A binder at this site on RecO, a DNA repair protein from Cyanophyceae, had to cover a largely nonpolar helical surface and the neighboring strands while accommodating the charged and polar groups around them. All structures and binding changes described here were predicted by computation, and none was observed experimentally.

Target sequence: MAATYKTTGINLRAMAMGESDRLMTILTVEQGLIRVVAPGAKKMKSSLRGRMELFVINDLLIVSGKGLDRVIQADTVHSFPKLSRSLVKLAASQYLAELAIAMTTNGHEEAALYQILIHHC

Starting design, an 88-residue, three-helix minibinder: SARRDAVRAIKDFFRKLRKAVDIALNTDDEDAYEDAIEDAFDAAKDALRALYRYVGGEEDDEDDEILAEIFATQIMNQIKKKIAKMKQ

Modelled complex:
């Protein structure tokens, strides 16, 4: 019996997968970073086509399986048309996330902060 | 400046994060833990917004609030999972 779950997420990467599908990397509220197949997302008539673009935020219905999970429904919540500015903010967000995890376990916040500022200046 | 604002906001976030970790590891007070997590979440959003102004220019962008909400939520969810593993 196939299991399904709902989550909200922002599309961070999209790769072509075969002739008509996309392999998506999506940052989700409940399941963290996931990789899922968006079946038929490259097709002109697919309801997923515009919703499986970078930095679109969707409410997702996903089917779990032995292999990669699959998106069966996406309902767009928000989209961000300024892609280039979104990419630098994404990188900054990912670096802050990495530092926060490190601070939780190691407590070396001062060194970590300098690394953020140095790498993003 | 945007750099100083970002540094200040990130330091505030790390301080509140450390407080939440200390409460989780040193007490059984679930209400205090939830309050500290909420404070850290709010500080994470502030830090992300300040960081976005620094890396993306100093002008406000309407999308920054939405991005900060999503990424602060994800950051805090990962933190809570890490804290739960540390308590085992």
């Amino acid at each position: 019996m196939a299991a399904t779950y709902k989550t909200t997420g922002i599309n961070l990467r999209a790769m072509a997968m075969g002739e008509s599908d996309r392999l998506m990397t999506i940052l989700t509220v409940e399941q963290g970073l996931i990789r899922v197949v968006a079946p038929g997302a490259k097709k002109m008539k697919s309801s997923l086509r515009g919703r499986m673009e970078l930095f679109v935020i969707n409410d997702l219905l996903i089917v779990s399986g032995k292999g990669l999970d699959r998106v069966i429904q996406a309902d767009t919540v928000h989209s961000f048309p300024k892609l280039s500015r979104s990419l630098v903010k994404l990188a900054a967000s990912q670096y802050l996330a990495e530092l926060a995890i490190a601070m939780t376990t190691n407590g070396h916040e001062e060194a970590a902060l300098y690394q953020i500022l140095i790498h993003h200046c | 400046s945007a750099r100083r604002d970002a540094v200040r906001a990130i330091k505030d976030f790390f301080r509140k994060l450390r407080k939440a970790v200390d409460i989780a590891l040193n007490t059984d007070d679930e209400d205090a833990y939830e309050d500290a997590i909420e404070d850290a979440f709010d500080a994470a959003k502030d830090a992300l917004r300040a960081l976005y102004r620094y890396v993306g220019g100093e002008e406000d962008d309407e999308d920054d609030e939405i991005l900060a909400e999503i990424f602060a939520t994800q950051i805090m969810n990962q933190i809570k999972k890490k804290i739960a593993k540390m308590k085992q």

Round 1 combined Y52F and F71H. Binder Tyr52 had rested against target Lys89 and hydrogen-bonded to Ser93, while binder Phe71 touched target Leu27, Leu90 and Ser93. In predicted binding, the pair was a step backward from the starting design. Phe52 kept only the lysine contact and His71 only the serine. A polar imidazole may have suited the leucines poorly, though neither replacement was tested alone.

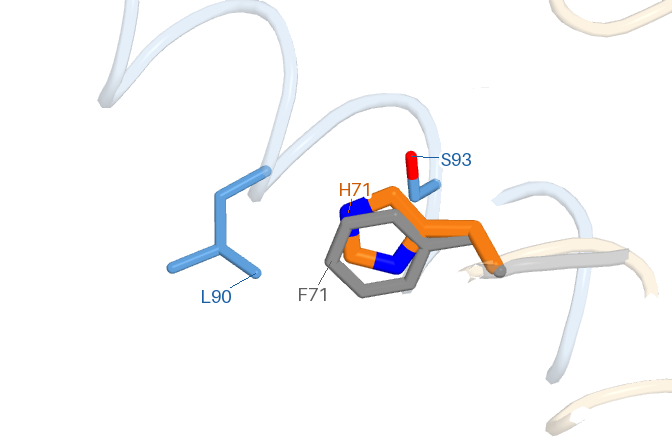
F71H near target Leu90 and Ser93, with the old binder overlaid on the new pose, the old side chain gray, the new one orange and target residues blue. The close-ups each come from a single predicted structure, whose polar contacts are dashed; the description keeps to bonds found in a majority of the models.

Round 2 tried R18H, Q78W and M86A. On the target, the arginine had hydrogen-bonded to the Met103 backbone, the glutamine had grazed Ala97 and Ile101, and the methionine had touched Thr104. Predicted affinity diminished sharply versus the running best. No reliable pose emerged, leaving lost reach or tryptophan crowding as conjectures.

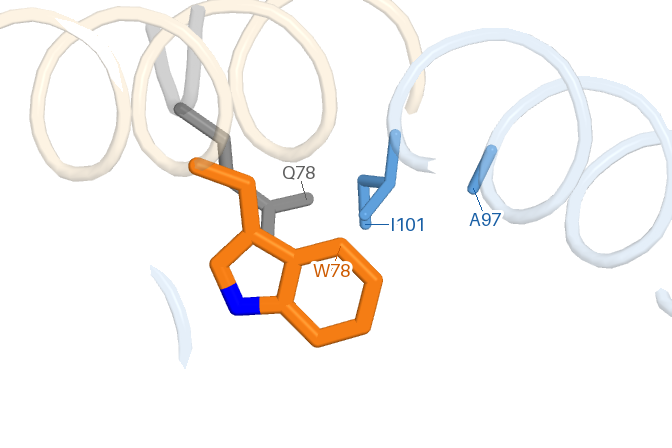
Q78W beside target Ala97 and Ile101.

Round 3 made R18T, Y52D and I79V, at positions that had met, respectively, the target's Met103 backbone, Lys89 and Ser93, and Ala100 and Ile101. The modelled variant was seemingly a much weaker binder. Its placement was uncertain, but shortening side chains on all three helices plausibly removed too much packing.

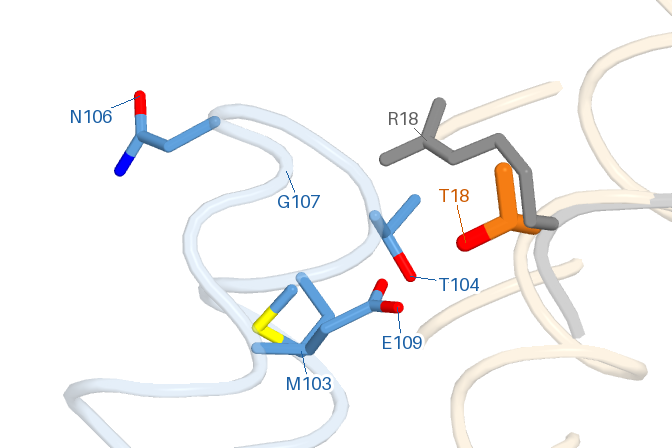
R18T, overlaid on the earlier pose, near target Met103, Thr104 and Gly107.

Round 4 introduced G56V, E59V and Q74N. The glycine had skimmed target Arg85 and Lys89, the glutamate had formed a salt bridge with that arginine, and the glutamine had touched target Leu27. This form was predicted to perform far worse than the running best. Without a dependable structure, the cause remained unresolved.

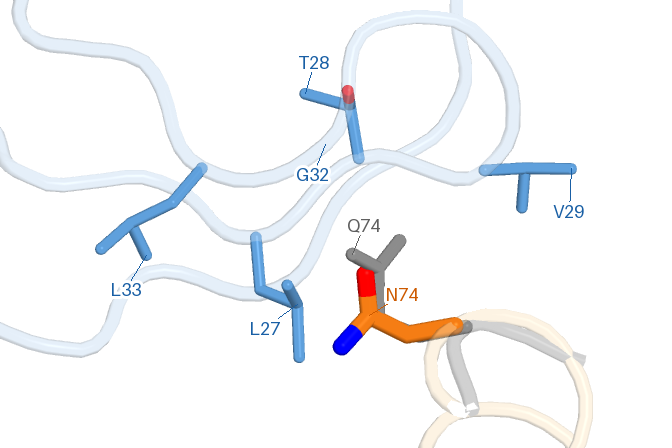
Q74N, overlaid on the earlier pose, near target Leu27 and Val29.

Round 5 paired D61G with D63E. Binder Asp61 had formed a salt bridge with target Lys89, and binder Asp63 had lain against target Phe80. Under these replacements, computed binding was essentially unaffected, and they were not kept. Gly61 made no lasting contact, but Glu63 held the phenylalanine and took up a bridge to the lysine, which probably compensated.

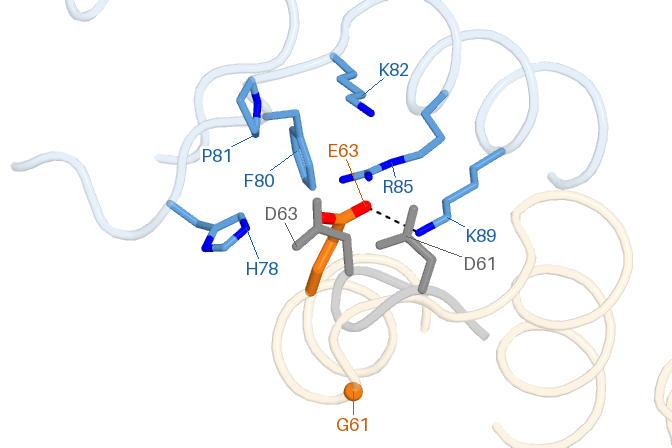
D63E and D61G with target Phe80, Arg85 and Lys89.

Round 6 tested R3P and F71M. The arginine had touched target Cys121, and the phenylalanine target Leu27, Leu90 and Ser93. In predicted binding, this was neither a gain nor a loss, and the running best stood. Pro3 scarcely reached the cysteine, whereas Met71 preserved the ring's contacts, suggesting that a flexible hydrophobic chain could serve there.

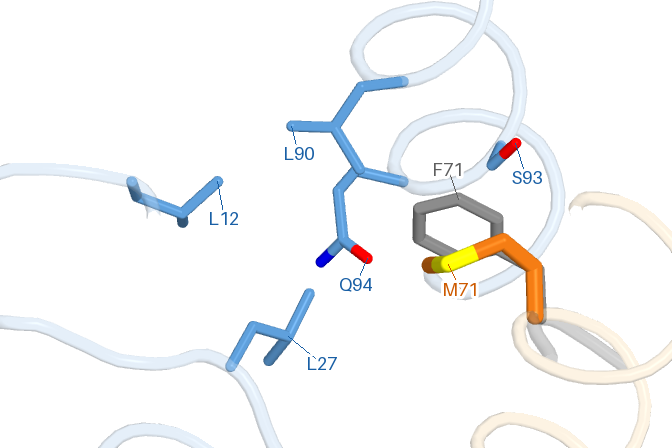
F71M among target Leu27, Leu90 and Ser93.

Round 7 brought A47S and I66L, where the alanine had brushed target Leu96 and the isoleucine had leaned on target His78. Expected affinity fell far below that of the running best. The complex could not be modelled reliably, so contacts offered no explanation for the cost of such modest changes.

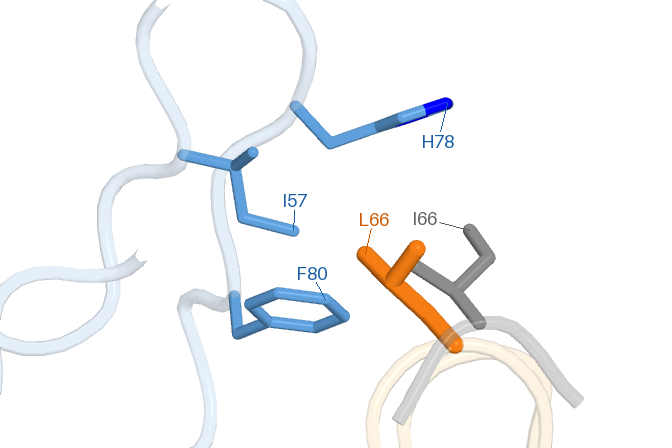
I66L, overlaid on the earlier pose, near target Ile57, His78 and Phe80.

Round 8 combined D63V, L67E and I83Q. The aspartate and leucine had shared target Phe80, the leucine also met target Lys89, and the isoleucine had grazed target Thr104. In the model, the variant appeared to bind far more weakly. It found no convincing pose, perhaps because Glu67 put charge where nonpolar packing had been.

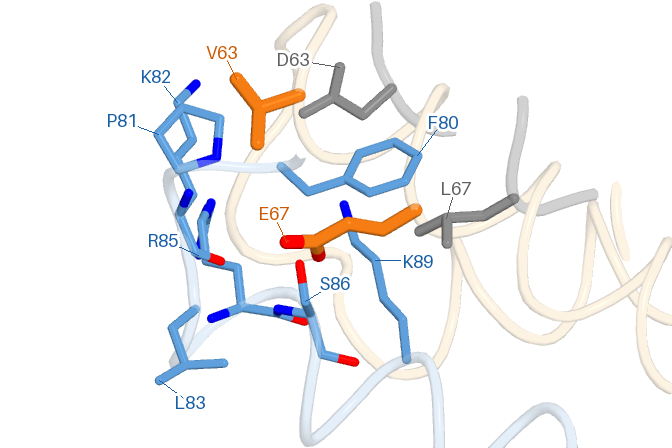
L67E and D63V, overlaid on the earlier pose, near target Phe80 and Lys89.

Round 9 joined Y52F with E59G. The tyrosine had contacted target Lys89 and Ser93, and the glutamate had paired with target Arg85. Against the target, this form was predicted to perform far better, and it became the running best. Phe52 stayed on the lysine, while Gly59 hardly reached the arginine. Binder Tyr54 gained a hydrogen bond to the target Cys121 backbone and binder Leu67 reached target Phe55, although binder Asp61 lost its salt bridge. A more flexible loop may have let the helices settle differently, but neither replacement could be credited alone.

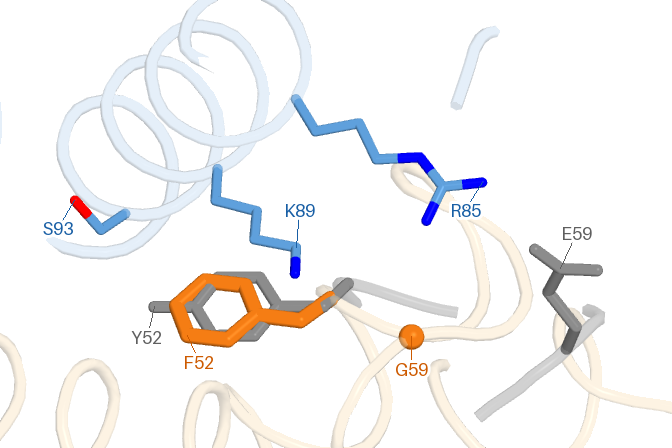
Y52F and E59G with target Arg85, Lys89 and Ser93.

Round 10 applied V7F and F52W to this new design, in which the valine touched target Tyr114 and the phenylalanine target Lys89. Under these replacements, predicted binding was much worse. Binder Phe7 met target Leu117, and binder Trp52 added a hydrogen bond to the lysine's backbone, but binder Leu67 left target Phe55. The added bulk may have disturbed the fit.

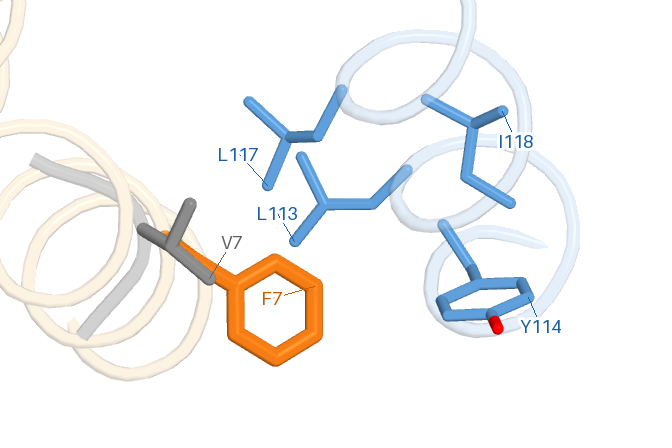
V7F near target Tyr114 and Leu117.

Round 11 tried R3F and D63N. The arginine had just reached target Ile118, while the aspartate had hydrogen-bonded to target His78 and touched Phe80. In computed binding, the pair was a step backward. Binder Phe3 met target Leu117 and binder Asn63 kept the aspartate's contacts, but binder Tyr54 lost its hydrogen bond. That loss, or removing negative charge near target Lys89, might have contributed.

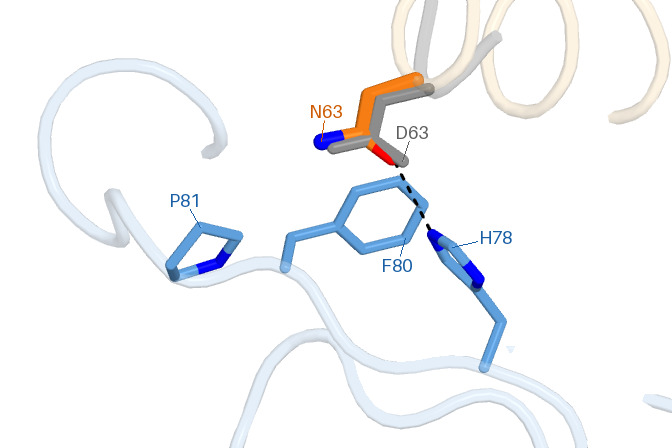
D63N beside target His78, Phe80 and Pro81.

Round 12 made R3H, L51H and F52L, whose original residues had respectively grazed target Ile118 and touched target Ala92 and Lys89. Predicted affinity dropped steeply versus the running best. No trustworthy pose resulted, though a polar histidine facing the alanine was one plausible liability.

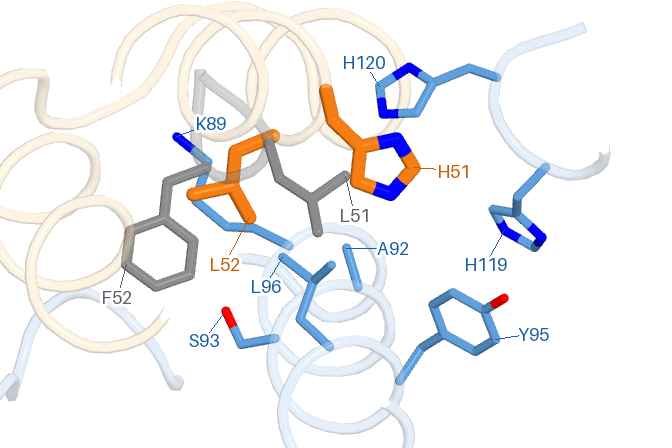
L51H and F52L near target Lys89, Ala92 and Leu96.

Round 13 introduced F14L, D64K and Q74K. On the target, the phenylalanine had covered Leu96, Leu99, Ala100 and Met103, the aspartate had bridged to Lys89, and the glutamine had touched Leu27. The modelled variant was seemingly a far weaker binder. Its orientation was unresolved, but turning a salt bridge into a pair of like charges was a likely contributor.

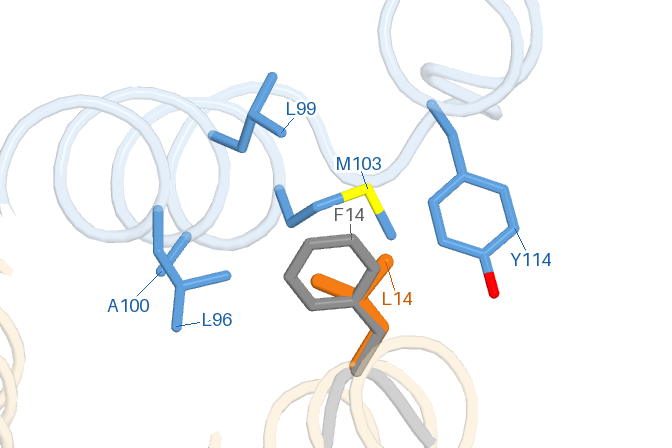
F14L, overlaid on the earlier pose, near target Leu96, Leu99 and Met103.

Round 14 paired Y54L with V55W. The tyrosine had touched target Cys121 and hydrogen-bonded to its backbone, and the valine had met target Val88. This form was expected to perform much worse than the running best. Leu54 kept the contact without the bond, and binder Trp55 reached target Ala92, Tyr95 and Leu117. Binder Phe14, Leu67 and Lys82 each lost some packing, suggesting that the indole unsettled the wider interface.

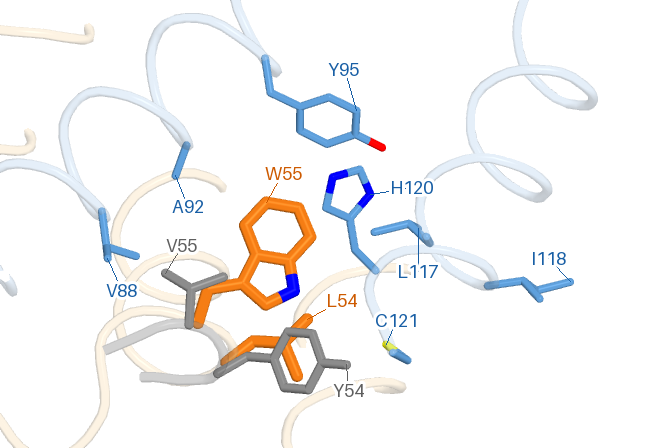
V55W and Y54L with target Val88, Tyr95 and Cys121.

Round 15 tested V21K, I70F and F71S. On the target, the valine had met Thr104, the isoleucine Ile10 and Leu27, and the phenylalanine Leu27, Leu90 and Ser93. Under these replacements, computed binding was far worse. No pose was secure, possibly because serine and lysine stripped away hydrophobic packing.

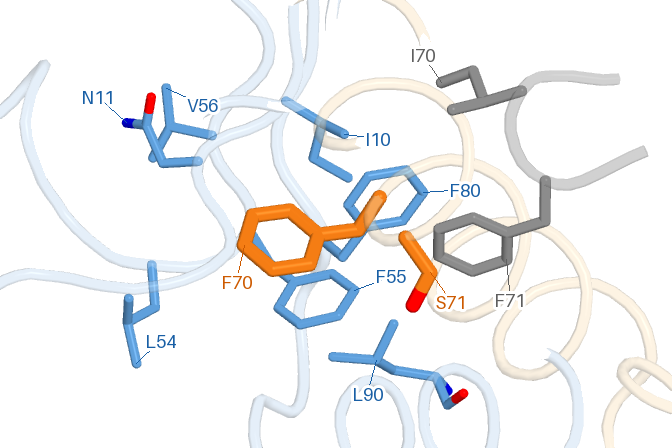
F71S and I70F, overlaid on the earlier pose, near target Ile10, Phe55 and Leu90.

Round 16 combined F14L, I70F and I79V. Binder Phe14 had covered target Leu96, Leu99, Ala100 and Met103, binder Ile70 had met target Ile10 and Leu27, and binder Ile79 had skimmed target Ala100 and Thr104. In predicted binding, the set was an improvement, and it became the running best. Binder Phe70 spread across target Thr8, Gly9, Ile10, Val29 and Ile57. The new leucine retained target Leu99 and Met103, and the valine settled on target Ala100. Broader coverage of the strands may have helped, although the ring's contribution was not isolated.

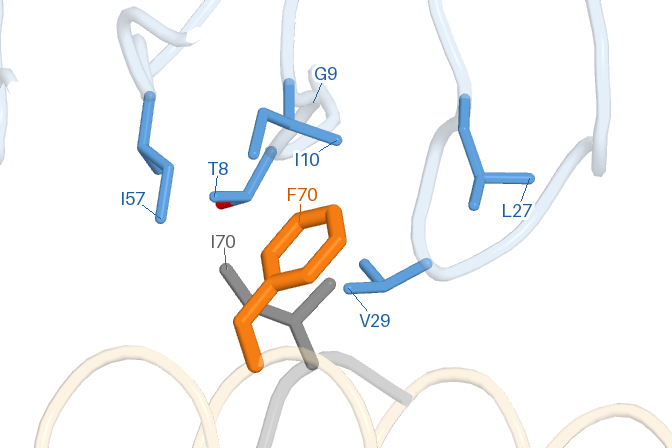
I70F with target Thr8, Gly9, Ile10, Val29 and Ile57.

Round 17 tried L67K, F70L and F71Y. The leucine had touched target Phe80 and Lys89, binder Phe70 the strand patch, and binder Phe71 target Leu90 and Ser93. Predicted affinity diminished greatly versus the running best. The pose shifted, with binder Lys67 hydrogen-bonding to target Ser86 and binder Leu70 making no stable contact, while Tyr71 kept its predecessor's partners. Lost nonpolar packing along the third helix was the likely cause.

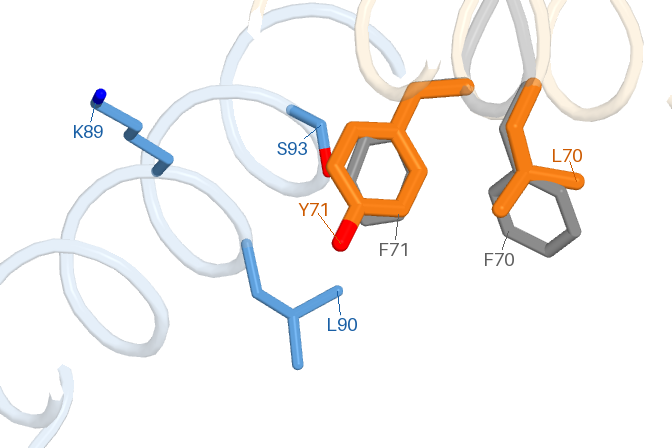
F70L and F71Y near target Lys89, Leu90 and Ser93, with the old binder overlaid on the new pose.

The best design overall came from round 16 and carried F14L, Y52F, E59G, I70F and I79V. It was predicted to bind far better than the start, with a confidently modelled interface.

Final sequence: SARRDAVRAIKDFLRKLRKAVDIALNTDDEDAYEDAIEDAFDAAKDALRALFRYVGGEGDDEDDEILAEFFATQIMNQVKKKIAKMKQ

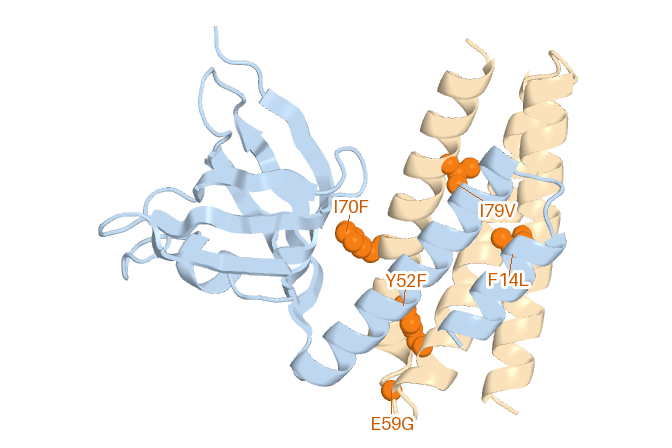
The final complex, with the target pale blue, the binder pale orange and side chains that differ from the start as orange spheres.

The predictions favored a hydrophobic center, with binder positions 10, 13, 14, 17, 48, 75 and 79 covering the target helix from Leu96 to Met103. Alongside it, they favored phenylalanine at binder positions 52 and 70, compact valine at 55, leucine at 67, phenylalanine or possibly methionine at 71, and glycine in the loop at 59. At the rim, the preferred design kept acidic residues at binder positions 63 and 64 near target His78 and Lys89. Binder Arg18 paired with target Glu110, and binder Gln74 and Asn77 hydrogen-bonded to target Gln94 and Glu30, respectively.

The predictions disfavored sets that put polar or charged residues at binder positions 51, 67 or 71, tryptophan at 52, 55 or 78, or positive charge at 64. These preferences all came from combined replacements, and context mattered: Y52F, F14L, I70F and I79V each appeared in a losing set before being kept in another.